Reading a minibinder interface against a MarR-type protein

The target is an HTH marR-type domain-containing protein, from a family of helix-turn-helix proteins known for regulating transcription. The site considered here spans strands, neighboring loops and the start of a helix.

Target sequence: MPDTDLSSYLAWLIASAHRQMKLSLAQLTAEEGVNEEHWRILHAVSDEAGHSMSELAAQVLLNLPALTKNVDKLVSRGLVLRSADDYDSRKVLIFITDRGIKLLARLQPGVDAHHAAIEEALGPRNAKQLKRLLERFIEESGPR

The 79-residue starting minibinder: MSEKDRRVGEIADRMLEILKREGFPGLHALLEGMKRVYVESGIRKNISIERLKRIFKREGVKDEEFWRLHKELDRVVKE

The two are predicted to dock like this:
């Protein structure tokens, strides 16, 4: 039976790198009493367009139950709102509030600096190439 | 419910009718959501009137009565 080290698999390396980035970003978001998933949601809805739950779930890489829990927390904090149409759930949209915009604006410089530091540590050329390869993999491996 | 709150609700309802008639479902959902939070919780500063104006303008609302109602809403909220 082969003794294959899990850390040699590309999938394991990607998952490990993502976990490390998420943990280091958590310190920044905790200053505002939110987590990295809350930040992703706020960023996604910051275009001030209405977003359905299914669209948002795909965009922020959460399943619907996890998204619902996170959105409930953001609603309770006054950071987003749901549309009021209780009779047709297809019309339920998520919008960012003024408080949500202000919170995102306070976090944005630190988030930008965090991501810039990652790219500098890799080297700008390597970071660009890594992004290109990941994008190509995602495009070619997407569900159809 | 205060007289101001009642007037705000009435103005919002008329604006919602126009958004539905003119085919702005996303803006209708936005304004309905804001009205619901205002009525149910009394939280008046979800999204500022100035930010709403910008959003309505960006999405192309042209109706003259709608804009008169928006100005009236702005005045009532500031009272």
């Amino acid at each position: 039976m082969p003794d294959t080290d899990l850390s040699s698999y590309l999938a394991w390396l990607i998952a490990s790198a993502h976990r490390q980035m998420k943990l280091s970003l958590a310190q920044l978001t905790a200053e505002e009493g939110v987590n990295e998933e809350h930040w992703r949601i706020l960023h996604a809805v910051s275009d001030e367009a209405g977003h359905s739950m299914s669209e948002l779930a795909a965009q922020v890489l959460l399943n619907l139950p996890a998204l619902t829990k996170n959105v409930d927390k953001l609603v309770s904090r006054g950071l987003v709102l749901r549309s009021a149409d209780d009779y047709d759930s297809r019309k339920v949209l998520i919008f960012i509030t003024d408080r949500g915009i202000k919170l995102l604006a306070r976090l944005q410089p630190g988030v930008d600096a965090h991501h810039a530091a990652i790219e500098e540590a890799l080297g700008p050329r390597n970071a660009k190439q890594l992004k290109r390869l990941l994008e190509r993999f995602i495009e070619e491996s997407g569900p159809r | 419910m205060s007289e101001k709150d009642r007037r705000v609700g009435e103005i919002a309802d008329r604006m919602l009718e126009i958004l539905k008639r003119e085919g702005f479902p996303g803006l209708h959902a936005l304004l309905e959501g804001m009205k619901r939070v205002y009525v149910e919780s009394g939280i008046r500063k979800n999204i500022s009137i100035e930010r709403l104006k910008r959003i309505f303008k960006r999405e192309g609302v042209k109706d003259e009565e709608f804009w008169r109602l928006h100005k009236e809403l702005d005045r009532v909220v500031k009272e």

The target's site includes hydrophobic L81, L93 and F95, acidic E48, D86 and D98, and basic R99. All structures and binding outcomes here are computed, with no experiment behind them. Each mutant is made from the template, the best design so far, and is carried forward only if it improves on it.

The starting binder has no reliable docked position, so its contacts are unknown. What does R51K, in its third helix, do? It is predicted to weaken binding. Lysine keeps the charge with fewer hydrogen-bond donors, but the mutant's placement is also uncertain, so no contact explains the result.

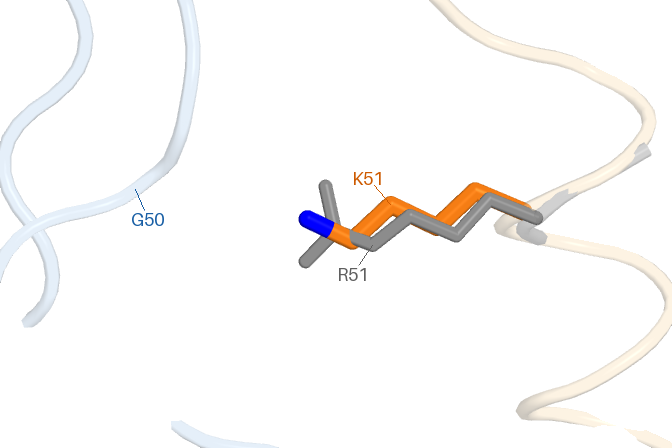
R51K, with the old binder overlaid on the new pose, the old side chain gray, the new one orange and target G50 blue. Only one of the repeated predictions is pictured each time, with dashes for its possible hydrogen bonds; the text goes by what most predictions agree on, which may be fewer bonds.

What about I55L, which moves a side-chain branch in the same helix? This mutant is predicted to bind worse. It too lacks a dependable pose, leaving the cause open.

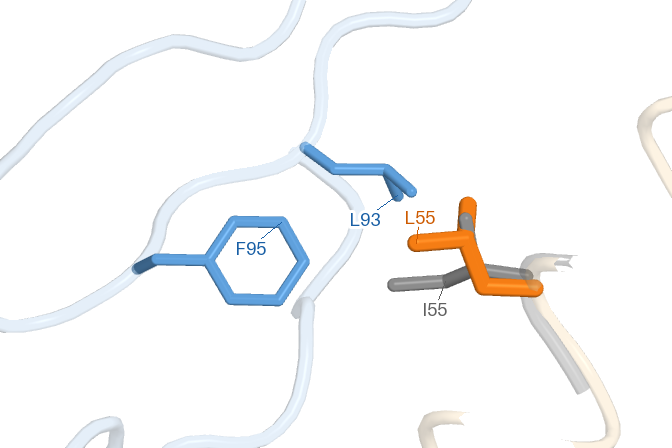
I55L in overlay, with target L93 and F95.

How does the neighboring replacement R54P fare? It is expected to hurt. Docking remains unresolved, though proline, lacking a backbone amide hydrogen, may disturb the third helix.

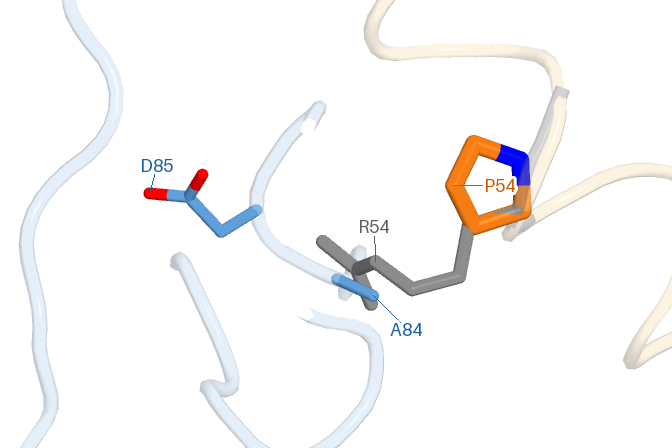
R54P in overlay, with target A84 and D85.

Suppose A29N puts a larger, polar group on the binder's second helix? By the model, this mutant is less likely to bind, and there is no trustworthy interface to say why.

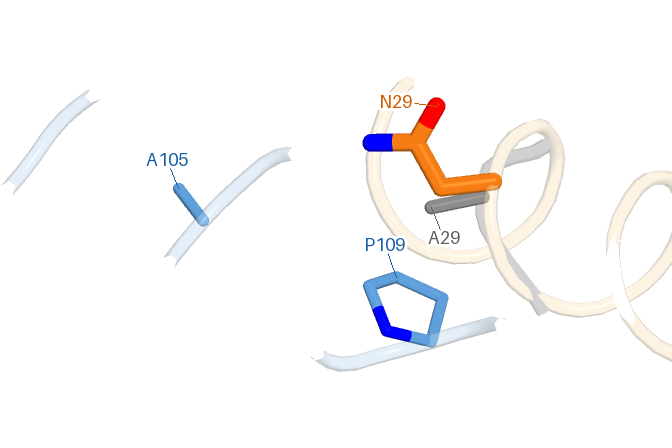
A29N in overlay, with target A105 and P109.

What happens when I47L, in a binder loop, accompanies I55F, in the third helix? The pair is predicted to diminish binding. Both positions stay hydrophobic, the pose stays uncertain, and neither replacement can be blamed alone.

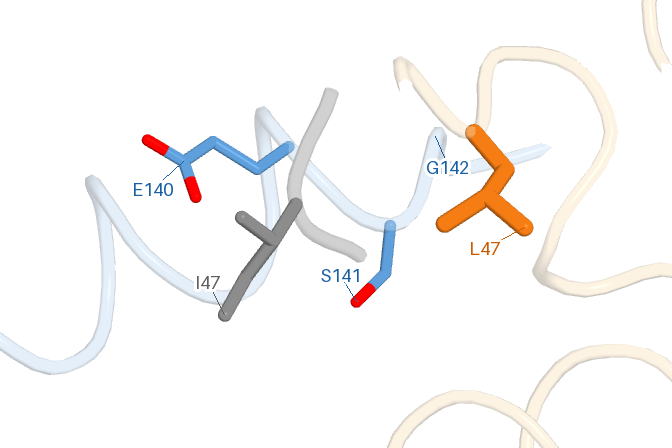
I47L in overlay, with target E140, S141 and G142.

Still on the starting template, what follows from R44E, a charge reversal in that loop? It is predicted to strengthen binding greatly, and this mutant becomes the template. The binder now docks reliably, with its E44 grazing target R99. So light a contact suggests that relieving repulsion between arginines matters more than any new bond.

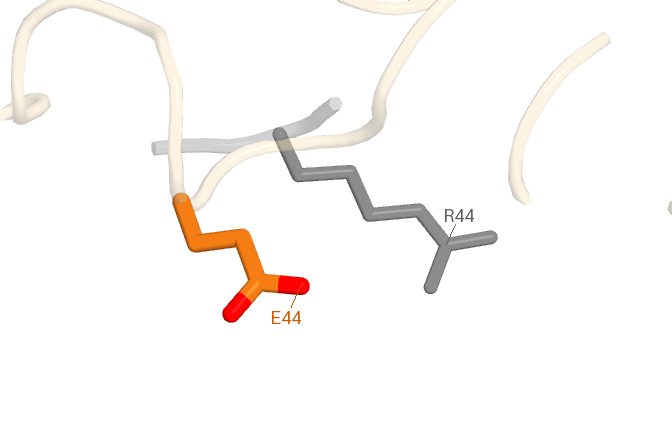
R44E, with the old binder overlaid on the new pose.

In the binder's second helix, G26 just reaches target F95 and E32 brushes target S83. What do G26K and E32D do together? They are predicted to boost binding, and both are kept. K26 hydrogen-bonds to the backbone of target G50 and rests against L93, while D32 still only brushes S83. Elsewhere, binder R51 meets target I101, and binder K45 leaves target R99. Lysine's reach plausibly supplies the gain, but this mutant cannot separate the replacements.

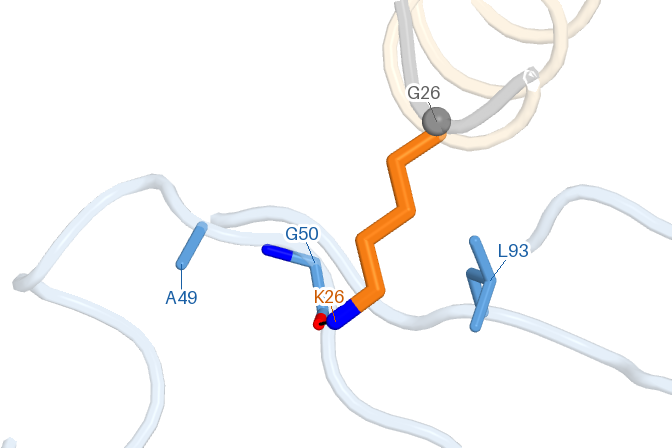
G26K with target A49, G50 and L93.

Binder loop residue K45 now has no lasting contact with the target. Does K45D matter? Predicted binding is essentially unchanged, and the template keeps lysine. Aspartate finds no stable partner either, which probably explains the indifference.

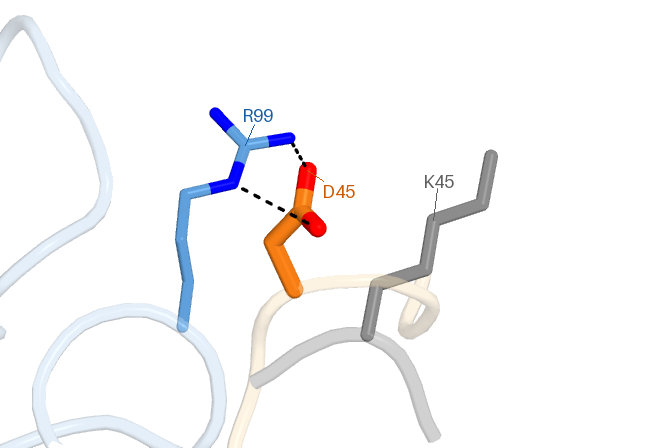
K45D with target R99.

Binder G23, in a loop, skims target Y87, and L30, in the second helix, lies against target F95. What if G23M and L30Y enlarge both? The mutant is predicted to bind far worse. Both new side chains pack against those same partners, and binder M34 settles on target L81. However, binder N46 loses its backbone hydrogen bond with target D98, binder I47 leaves L81, and binder E44 approaches the like-charged D98. The added bulk may shift the binder and unseat that loop, though either replacement could be responsible.

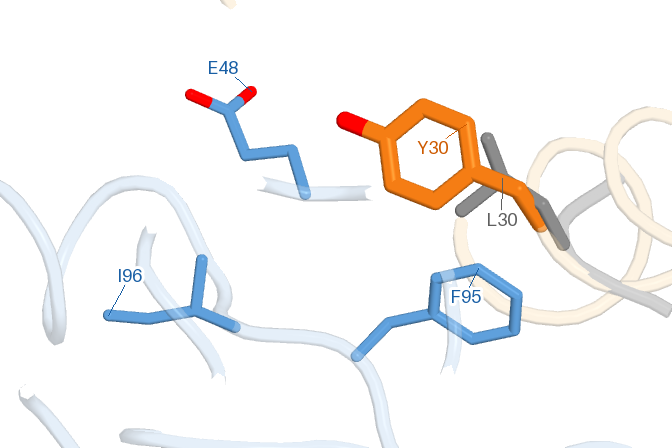
L30Y with target E48, F95 and I96.

Binder D32 makes only glancing contact with target S83. How does D32K compare? It is predicted to bind better and joins the template. K32 forms a salt bridge with target D86, which neither acidic residue at this position could offer. That attraction apparently outweighs binder R51 leaving target I101 and binder K45 returning beside the positive R99.

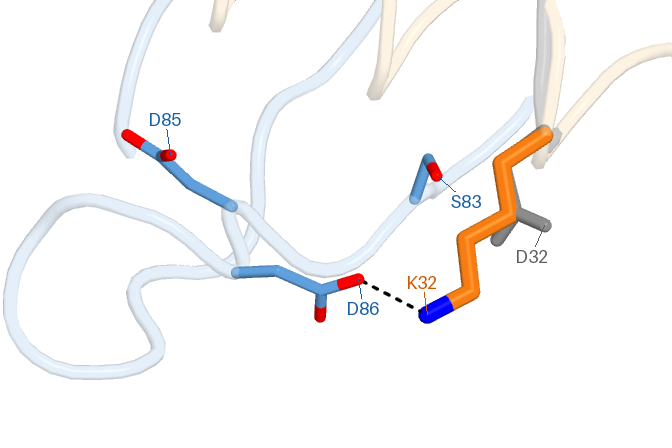
D32K with target S83, D85 and D86.

What about E59K, at a third-helix position with no persistent target contact? This replacement is expected to hurt. K59 also stays unengaged. Binder R58 gains a salt bridge with target E48, while binder V37 and K45 lose their packing on target L81 and G78, respectively. The effect seems indirect, and the contacts do not settle its cause.

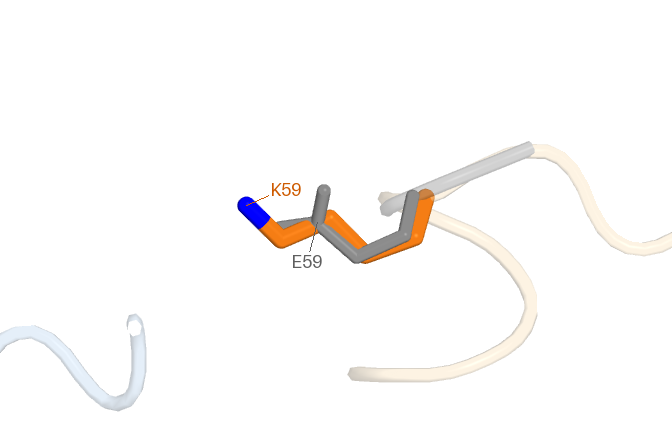
The replacement E59K on the binder.

Binder loop residue N46 hydrogen-bonds to target D98, backbone to backbone. What does lengthening it with N46Q do? It is predicted to weaken binding. Q46 keeps the bond and adds packing against target T97, but binder V37 comes off target L81 and binder K45 off R99. Fitting the longer side chain may displace its neighbors.

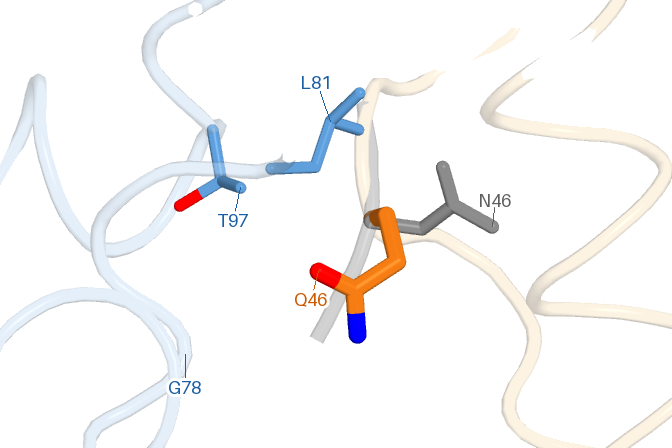
N46Q with target G78, L81 and T97.

Binder K26 bonds to the backbone of target G50 and leans on L93. How does the hydrophobic replacement K26I fare? The model makes it less likely to bind. I26 packs against target F95 instead, and although binder H28 gains a hydrogen bond to target D86, binder G33 loses its own to S83, among other shifts. Lysine's long stem and polar tip seem to suit this spot better than a branched hydrocarbon.

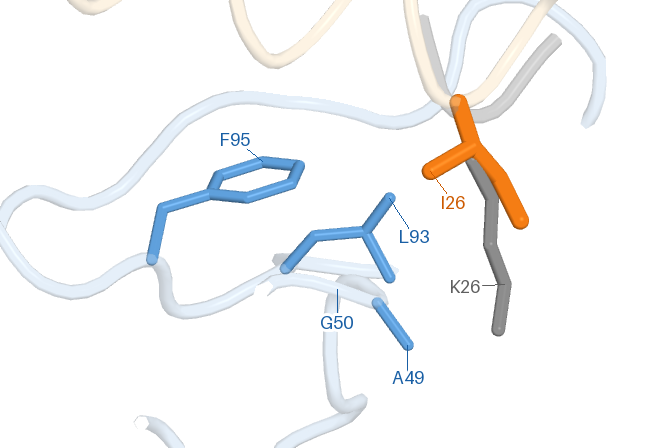
K26I with target A49, G50, L93 and F95.

Returning to binder N46 and its backbone bond with target D98, what if N46H introduces a ring? Binding is predicted to diminish. Like glutamine, histidine preserves the bond and reaches target T97, while binder K45 loses packing, here on target G78 and R99. Both results suggest that this loop prefers the smaller asparagine.

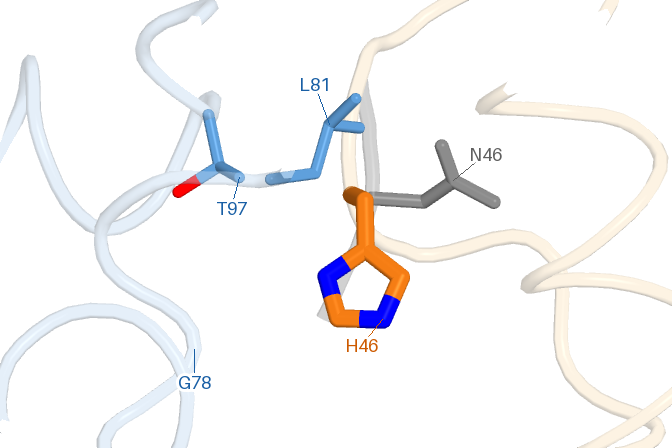
N46H with target G78, L81 and T97.

M34, in the binder's second helix, only grazes target L81. What comes of M34W? It is predicted to strengthen binding, and the template takes it on. Tryptophan touches L81 just as lightly, so the contacts do not explain the gain. Better packing within the binder is one untested possibility.

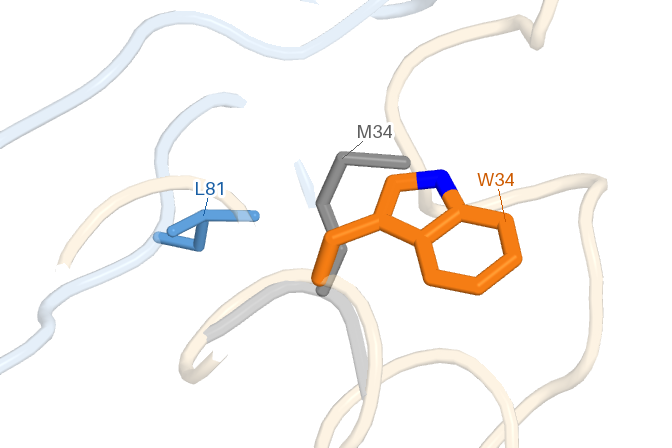
M34W with target L81.

Next door, the backbone of binder G33 hydrogen-bonds to target S83. What happens when G33Q adds a side chain? The mutant is predicted to bind much worse. Q33 packs against target R82 and S83, but the hydrogen bonds from binder positions 33 and 29 to S83 vanish, as do those from binder R36 to target R82 and binder K26 to target G50. Glycine probably lets the helix lie close to the strand, whereas glutamine wedges them apart.

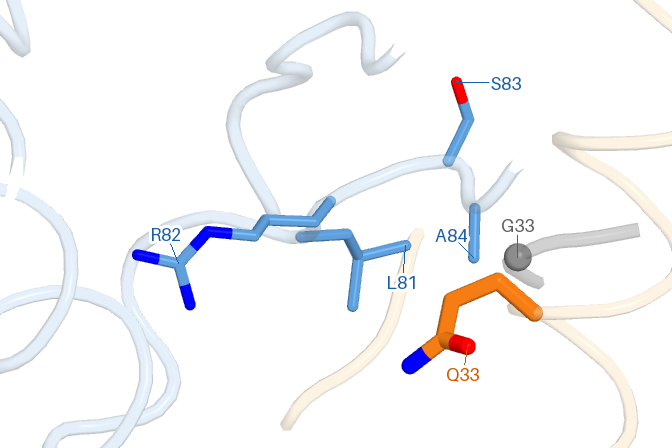
G33Q with target L81, R82, S83 and A84.

Binder A29 bonds through its backbone to target S83 and touches D85, while third-helix R58 bonds to the backbone of target D47 and E48 and packs against E48. How do A29H and R58D fare together? They are expected to hurt. H29 packs against target D85 and K91 but loses the S83 bond, and D58 holds no lasting contact. Histidine may crowd the strand, and a short acid seems ill suited to an acidic loop, but their shares cannot be separated.

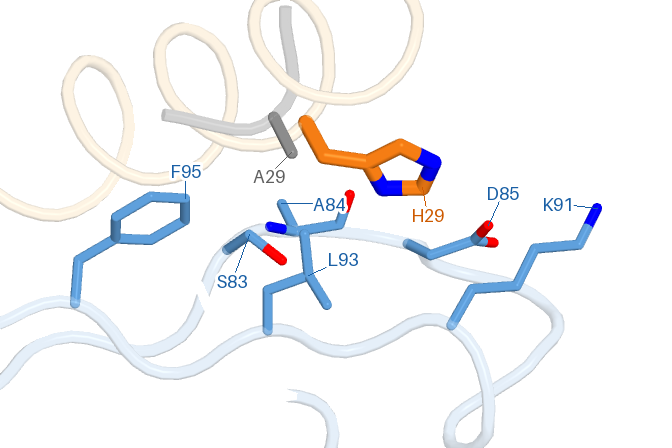
A29H with target S83, D85, K91 and nearby residues.

Binder E44 lightly touches target R99. What does shortening it with E44D achieve? Predicted binding stays about level, so glutamate remains. D44 forms a salt bridge and a backbone hydrogen bond with R99 to no clear benefit, consistent with removal of the original arginine being what counts.

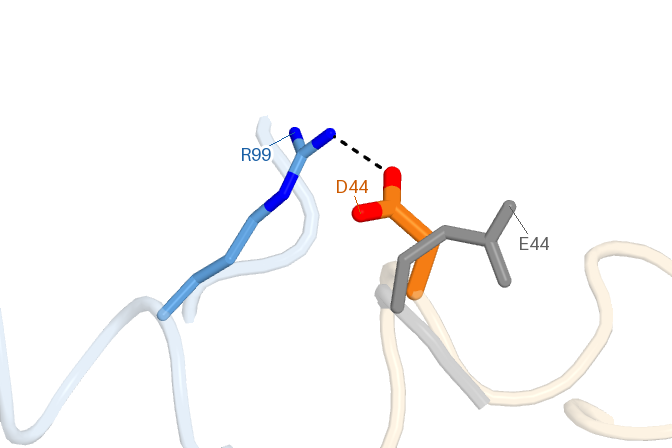
E44D with target R99.

The best design overall carries G26K, E32K, M34W and R44E, and is predicted to bind far better than the start, with a confidently modelled interface.

Its sequence: MSEKDRRVGEIADRMLEILKREGFPKLHALLKGWKRVYVESGIEKNISIERLKRIFKREGVKDEEFWRLHKELDRVVKE

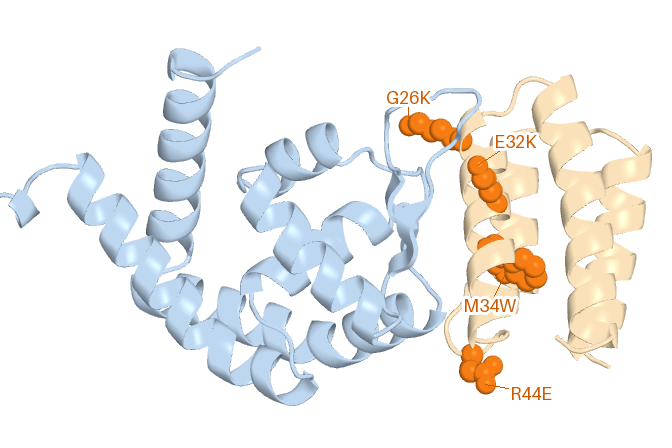
The final complex, with the target pale blue, the binder pale orange and side chains that differ from the start as orange spheres.

What, then, does this target want? The predictions favor a second helix lying close against the target's strands, with small A29 and G33 offering their backbones to target S83, and R36 bonding to the backbone of target R82. Hydrophobic binder residues cover the strands, L30 on target F95 and V37 and I47 on target L81, and tryptophan is preferred to methionine at binder position 34. Long, positive side chains serve the surrounding loops and helix: binder K26 reaches target G50, K32 pairs with target D86, and R51, R54 and R58 gather around target E48, with R51 also pairing with target D98.

In the binder's loop, the predictions favor an acid at 44, near target R99, and compact N46 and S48 bonding to target D98. They disfavor arginine at binder position 44, isoleucine at 26, bulk at 33 or 46, and enlarging 23 and 30 together. In these models, extra packing does not make up for lost backbone hydrogen bonds.